Biochemist: The target is the Aeromonas flagellar protein FliT: MTTKQADDLNDFSDRIASAFCNHKLDLAHELVDLRLQWLQDNCIAESYSADFVAAAMRALEQDQKICVLIEEQKKQIEIKLRDFMAAEKVSQLYKTYSK

The starting design is an antibody Fv, numbered sequentially along each chain: VH: EVQLQQSGAELVKPGASVKLSCTASGFSITKYGIHWVKQRPEQGLEWIGRIDAGIGDIKYDPKFQGKATITADTSSNTAYLQLSSLTSEDTAVYYCARSYIMQYWGQGTTLTVSS VL: DIVLTQSQKFMSTSVGDRVSVTCKASQNIDADLAWYQQKPGQSPKALIYSARWRFSGVPDRFTGSGSGTDFTLTISNVQSEDLAEYFCQQYESDLLTFGGGTKLEIK

The two are predicted to dock like this:
Amino acid sequence: MTTKQADDLNDFSDRIASAFCNHKLDLAHELVDLRLQWLQDNCIAESYSADFVAAAMRALEQDQKICVLIEEQKKQIEIKLRDFMAAEKVSQLYKTYSK
Amino acid sequence: EVQLQQSGAELVKPGASVKLSCTASGFSITKYGIHWVKQRPEQGLEWIGRIDAGIGDIKYDPKFQGKATITADTSSNTAYLQLSSLTSEDTAVYYCARSYIMQYWGQGTTLTVSS
Amino acid sequence: DIVLTQSQKFMSTSVGDRVSVTCKASQNIDADLAWYQQKPGQSPKALIYSARWRFSGVPDRFTGSGSGTDFTLTISNVQSEDLAEYFCQQYESDLLTFGGGTKLEIK
């Protein structure tokens, strides 16, 4: 693997980080999938440079973080919906008992 | 295998409403957003909007505010595009596609608005 | 809205030639640009994402370049099956927009 391929992989990872920071989680997830496809199509070799190995390890860590944060955000949305529905039920009960 | 299967062609009268469907297989619409795109003859592609059903987020191009309503049913893995108060300007092919970088497209649904 | 301008609506070329399709954004979109191919009677097919990366299965003769506001899709060694319309699309904004398209004819 060349220094150019390591730089390309890091640039890919930078674009994923940008999508995530701009709250485009769907785009970040798609780019993670596309990075894997790009690696499989372009980067299979018998040996890898130290620069490429470092870029690949960064990409793996990023994938793990993004997956965790996406699941956390979905869980937080579910919690907020549950809290809203519970508050709506309490409000309805309060109106009932006030009569 | 990722696929987006759209509902069949529609012929409707002006002033009516129509609801187009896009059923996903090979992925969950709670993980990837579904986007709707309009294409008229001799016109380019126009983005209508998208739904991220996993977080309940919907966004429209302002040009389609009041014209289009995007919904989803996660139990059937299906997104919907409802178009109201139809005019000849709504005659087009409507595509659904997965995500911001639209790698996967449905086959398109032809809508014809004719008196 | 971010306007994407493809200044050439029609281009004509021959098999074996090299052709370049341009796309200009009304503001900086970094490299958040995709290219699509649409053949008559078909859905659009994704060619390029992030201005320069090919989707899996896209031939090497399709290359993308540019960043900021000026982008180019280059088709080297044009083949008869490349007869299609080509669209750029930006996703820097949450309001996605497409270029007007460039129809490529093969002589």

How does it sit?

Structural biologist: All the structures and outcomes here are computed predictions, plausible but untested by experiment. The Fv lies against FliT's helices. In CDR-H3, VH Y100 and I101 cover target D26, L27, E30 and L31. VL Y49, W53 and F55 meet a hydrophobic patch of target F12, L34 and W38, while VL R52 forms salt bridges with target D8 and D11.

Biochemist: What happens with VL A31G+W53F?

Structural biologist: Predicted binding is stronger, so this becomes the working design. In CDR-L1, the alanine only grazes target R15, whereas the glycine's backbone hydrogen-bonds to it. In CDR-L2, phenylalanine keeps tryptophan's contacts with target D8, F12 and W38, so a smaller ring seems sufficient. VL S50 also settles against target R15. Neither substitution can be credited alone.

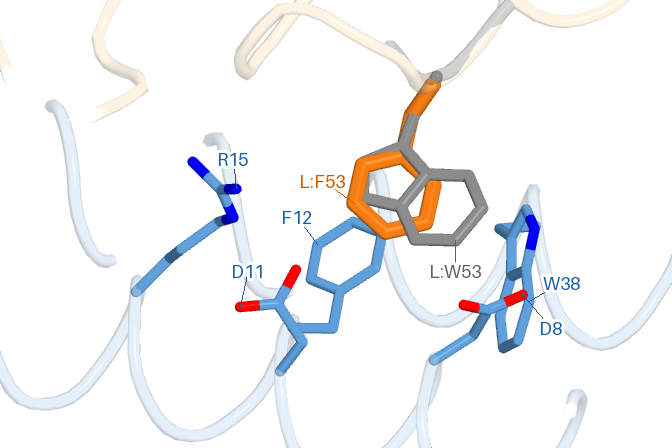
VL W53F beside target D8, F12 and W38, with the old side chain gray, the new one orange and target residues blue. These views use one predicted model apiece and draw its polar contacts as dashes; the text follows the consensus of the predictions, so the two can differ.

Biochemist: And VH I55S+S99D?

Structural biologist: Predicted binding is about the same, and the working design stays. Serine gives up isoleucine's CDR-H2 packing against target Q73 and I77. The CDR-H3 aspartate still touches target E30, but now acid faces acid. A hydrogen bond gained between VH Q103 and target Q37 may partly compensate.

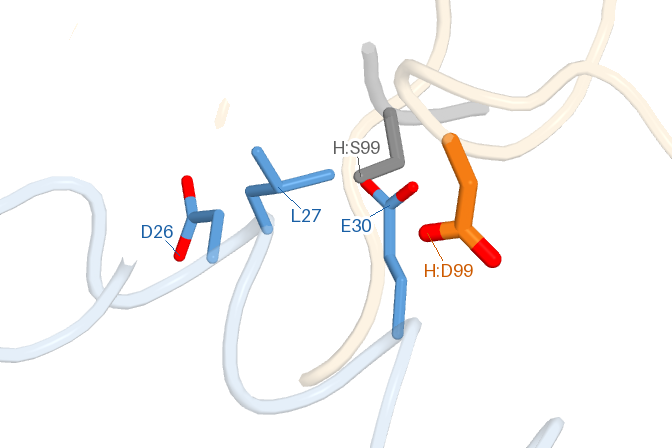
VH S99D with target D26, L27 and E30.

Biochemist: What about VH T30Y?

Structural biologist: It leaves predicted binding essentially unchanged and is not kept. The CDR-H1 threonine hardly reaches target K74, while tyrosine hydrogen-bonds to that residue's backbone. Such a bond may merely replace one with water.

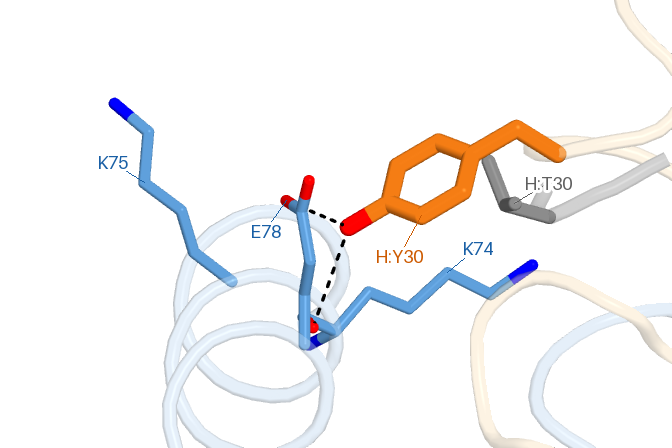
VH T30Y with target K74, K75 and E78.

Biochemist: How does VL Y49V+R52Q fare?

Structural biologist: Predicted binding is far weaker. At this framework position, valine keeps tyrosine's contact with target L34 but loses F12. In CDR-L2, glutamine only brushes target D8 and D11, where arginine makes salt bridges. Lost aromatic packing and lost charge pairing could both contribute.

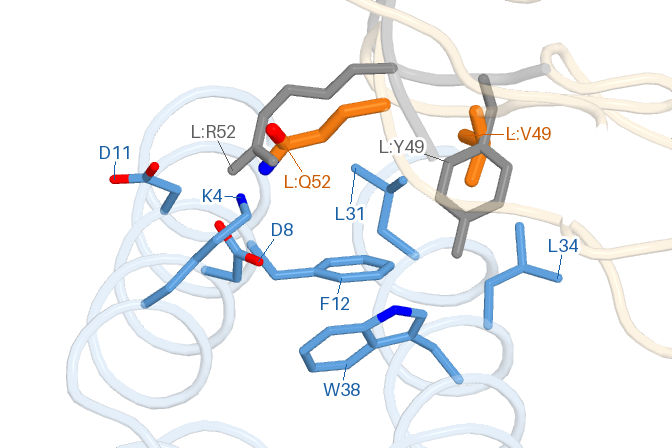
VL Y49V+R52Q with target D8, D11, F12 and L34.

Biochemist: What does VH K31R+D52N do?

Structural biologist: It makes little difference to predicted binding and is set aside. The CDR-H1 lysine skims target D26 and H29; arginine makes a backbone hydrogen bond to target H29 and rests against Q73. In CDR-H2, asparagine replaces a like-charge approach to target D26 with a hydrogen bond. However, VH D57 now nears that same acid and VH I55 leaves target I77, perhaps cancelling the gains.

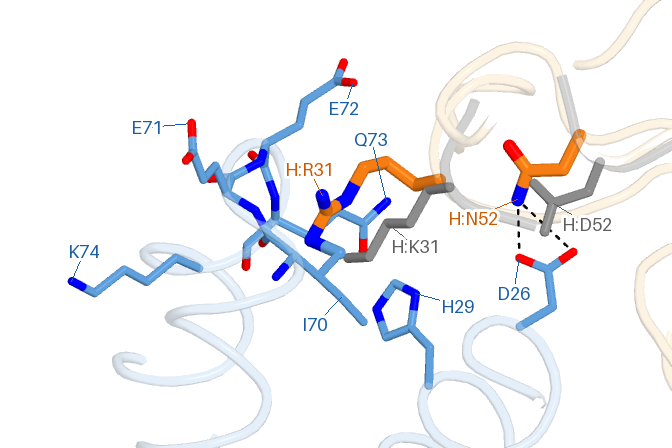
VH K31R+D52N with target D26, H29 and Q73.

Biochemist: And VH Y32K + VL E92Y?

Structural biologist: Predicted binding holds level, so neither is adopted. In CDR-H1, tyrosine's packing against target H29 and hydrogen bond to D33 give way to lysine's salt bridges with target E30 and D33, possibly an even trade. In CDR-L3, VL position 92 bonds to target K24 through its backbone with either side chain.

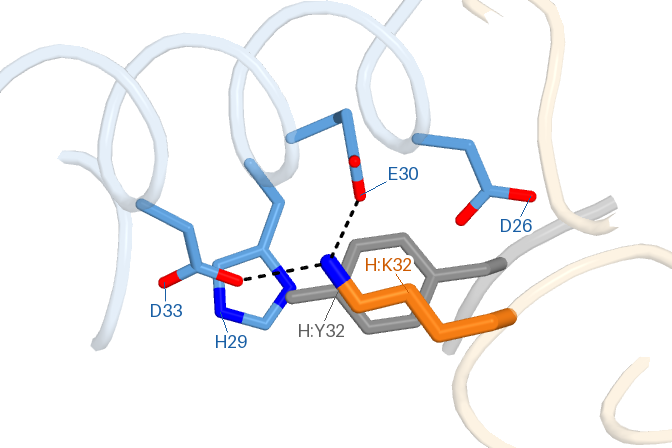
VH Y32K with target H29, E30 and D33.

Biochemist: What comes of VH Y100D+M102F?

Structural biologist: This CDR-H3 variant has stronger predicted binding and becomes the working design. Tyrosine lies across target K24, D26 and L27; aspartate keeps the L27 contact and hydrogen-bonds through its backbone to target E30. Methionine has no lasting target contact and phenylalanine only grazes target E30, so any effect there may come through loop shape. Elsewhere, VH K31 and Q103 gain hydrogen bonds to target H29 and Q37, respectively, although VL G31 loses its bond to target R15.

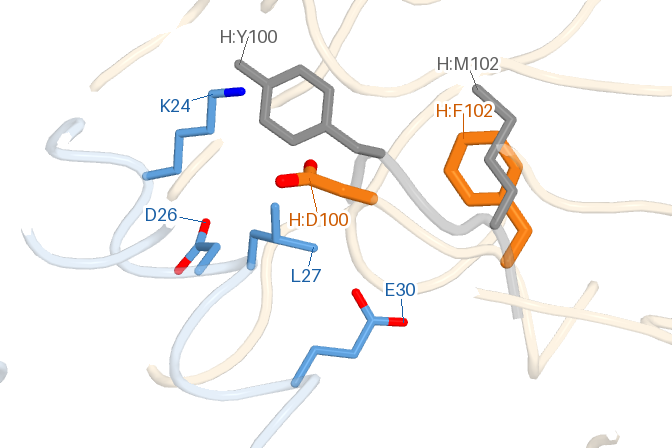
VH Y100D+M102F with target K24, D26, L27 and E30.

Biochemist: How about VH D100P+I101L?

Structural biologist: Binding is predicted to be weaker. Both new residues still touch target L27, but both positions lose their backbone hydrogen bonds to target E30. Proline has no amide hydrogen to donate and restricts the backbone, which could disturb its neighbour too, though leucine may share the blame.

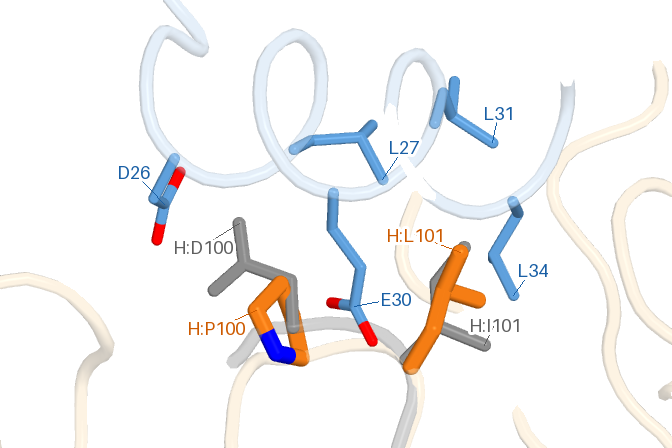
VH D100P+I101L with target D26, L27 and E30.

Biochemist: And VH F102G + VL Y91F?

Structural biologist: Predicted binding is much weaker. In the working design, VH F102 scarcely meets target E30, and VL Y91 in CDR-L3 rests on target L27. The variant cannot be placed reliably, so its contacts are unknown. Glycine might loosen CDR-H3, or the missing tyrosine hydroxyl might matter.

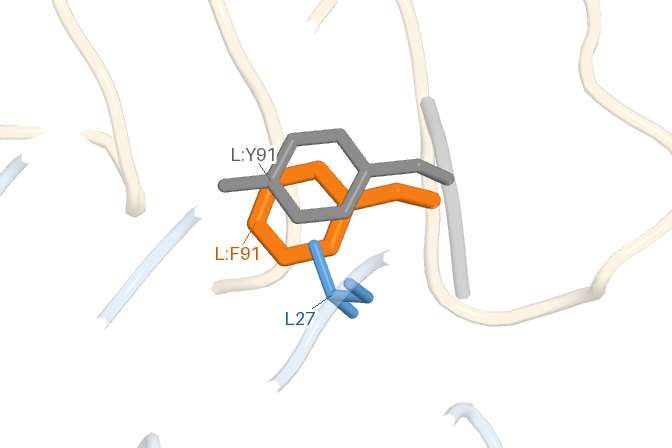
VL Y91F near target L27, with the variant overlaid on the working design's pose.

Biochemist: What happens with VL S50R+Y91V?

Structural biologist: The pair gives far weaker predicted binding. The CDR-L2 serine sits against target R15; arginine adds a salt bridge to target D11 but puts its positive charge beside R15. Valine largely loses tyrosine's contact with target L27, and VL D32 switches its salt bridge from target K24 to R15. Repulsion and lost packing are both plausible causes.

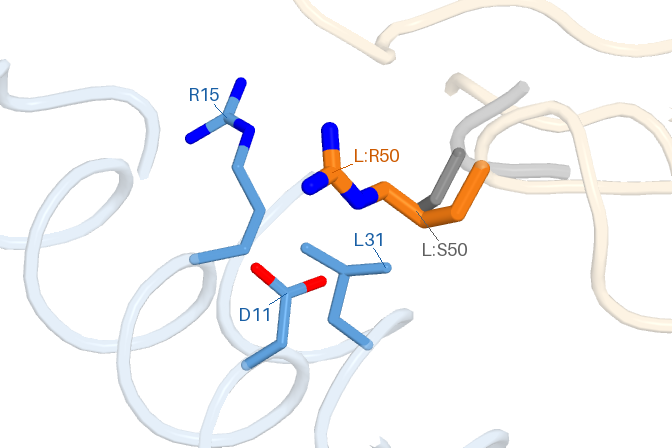
VL S50R with target D11, R15 and L31.

Biochemist: What about VH G33A?

Structural biologist: Predicted binding is stronger, and the substitution joins the working design. Both residues make only marginal contact with target D26, and the one new interaction is a like-charge approach of VH D100 to that acid, so the contacts don't explain it. Alanine may steady CDR-H1 by limiting backbone freedom.

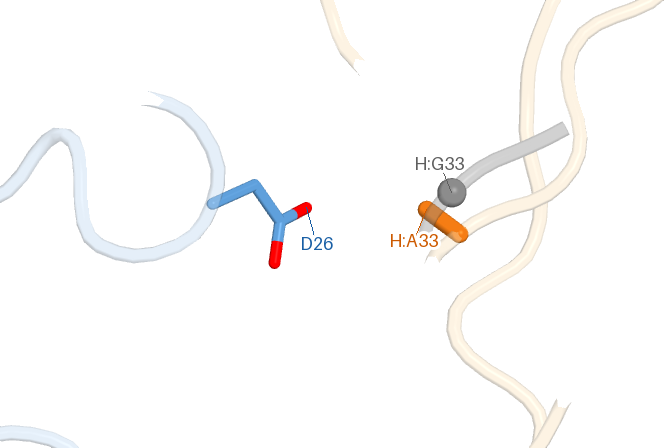
VH G33A with target D26.

Biochemist: How does VH K31Y+G56E fare?

Structural biologist: It comes out weaker in predicted binding. Tyrosine keeps the backbone bond to target H29 and adds contacts with target I70, E71 and K74. In CDR-H2, glycine just brushes target L81, while glutamate lies against I77. But VH I55 loses target K74 and E78, and VL D32 loses its salt bridge to target K24. The new contacts may displace more useful ones.

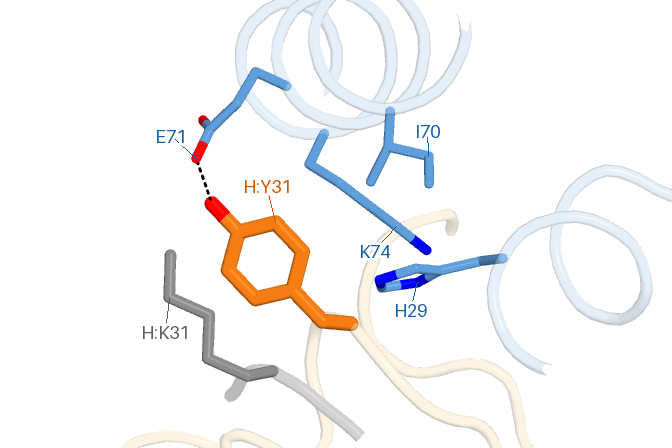
VH K31Y with target H29, I70, E71 and K74.

Biochemist: And VH D100L?

Structural biologist: Predicted binding becomes far weaker. Leucine keeps the backbone bond to target E30, touches target D26 and L27, and removes the like-charge pairing, so local contacts don't account for it. Farther off, VH D52 loses its salt bridge to target K74, and VH I55 leaves target E78. Aspartate may support a pose that keeps CDR-H2 engaged.

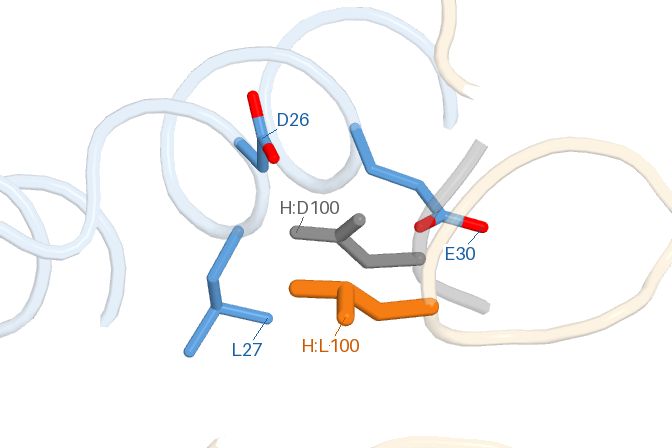
VH D100L with target D26, L27 and E30.

Biochemist: What does VH G56A+D100N do?

Structural biologist: Here predicted binding is weaker. Alanine loses glycine's faint contact with target L81. Asparagine retains the backbone bond to target E30 and adds a side-chain bond, yet the CDR-H2 contacts lost with leucine disappear again. That fits a role for aspartate's charge, although alanine could also contribute.

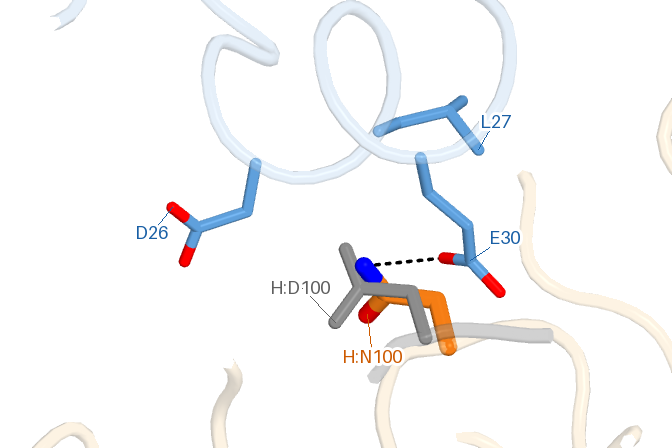
VH D100N with target D26, L27 and E30.

Biochemist: How about VL S50R+S56T?

Structural biologist: Weaker binding is predicted. In CDR-L2, threonine preserves serine's hydrogen bond to target D41 and adds packing. Arginine again pairs with target D11 while crowding R15, and VL D32 again abandons target K24. The recurrence casts suspicion on arginine, though it is never tested alone.

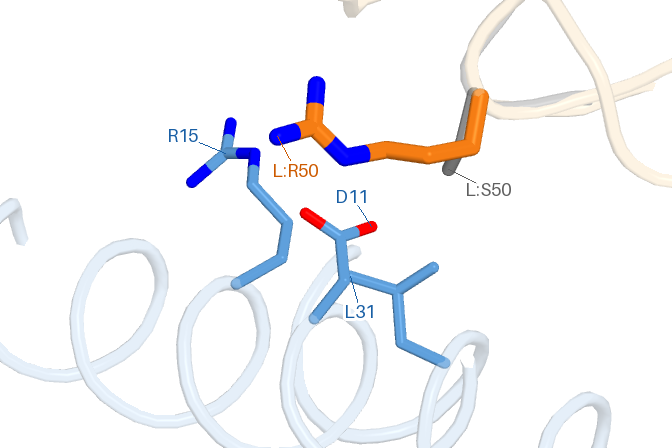
VL S50R with target D11, R15 and L31.

Biochemist: And VL F53N+Y91V?

Structural biologist: Predicted binding is much weaker. Phenylalanine covers target D8, F12 and W38, whereas the small, polar asparagine only grazes F12. Valine this time keeps contact with target L27 and makes a backbone bond to K24. Uncovering the aromatic patch is a likely cause, but a cost from valine cannot be excluded.

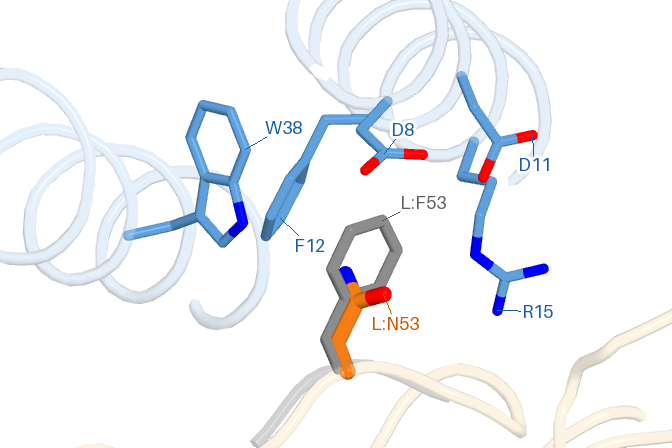
VL F53N with target D8, F12 and W38.

Biochemist: Which design is best overall?

Structural biologist: The working design carrying VH G33A+Y100D+M102F and VL A31G+W53F. Its predicted binding is far stronger than the starting design's, with moderate confidence in the modelled interface.

Its sequence is: VH: EVQLQQSGAELVKPGASVKLSCTASGFSITKYAIHWVKQRPEQGLEWIGRIDAGIGDIKYDPKFQGKATITADTSSNTAYLQLSSLTSEDTAVYYCARSDIFQYWGQGTTLTVSS VL: DIVLTQSQKFMSTSVGDRVSVTCKASQNIDGDLAWYQQKPGQSPKALIYSARFRFSGVPDRFTGSGSGTDFTLTISNVQSEDLAEYFCQQYESDLLTFGGGTKLEIK

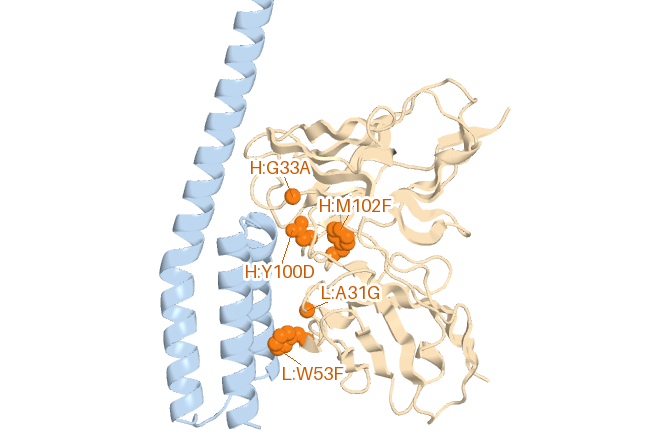
The final complex, with FliT pale blue, the Fv pale orange and side chains that differ from the start as orange spheres.

Biochemist: What does this target want from a binder?

Structural biologist: The predictions favor aromatic rings at VL 49 and 53 over target F12, L34 and W38, arginine at VL 52 for target D8 and D11, and tyrosine at VL 91 against target L27. In VH, they favor aspartate at 100, backbone hydrogen bonds from 100 and 101 to target E30, and alanine over glycine at 33. A bulky VH 102 and CDR-H2 contact with target K74 and E78 may also help.

They disfavor leucine at VH 100 and, less certainly because the substitutions come in pairs, proline or asparagine there, arginine at VL 50 beside target R15, and small residues replacing those aromatics. Extra polar contacts from VH 30 to 32 bring no clear predicted gain, so judge each new contact by what the rest of the interface gives up.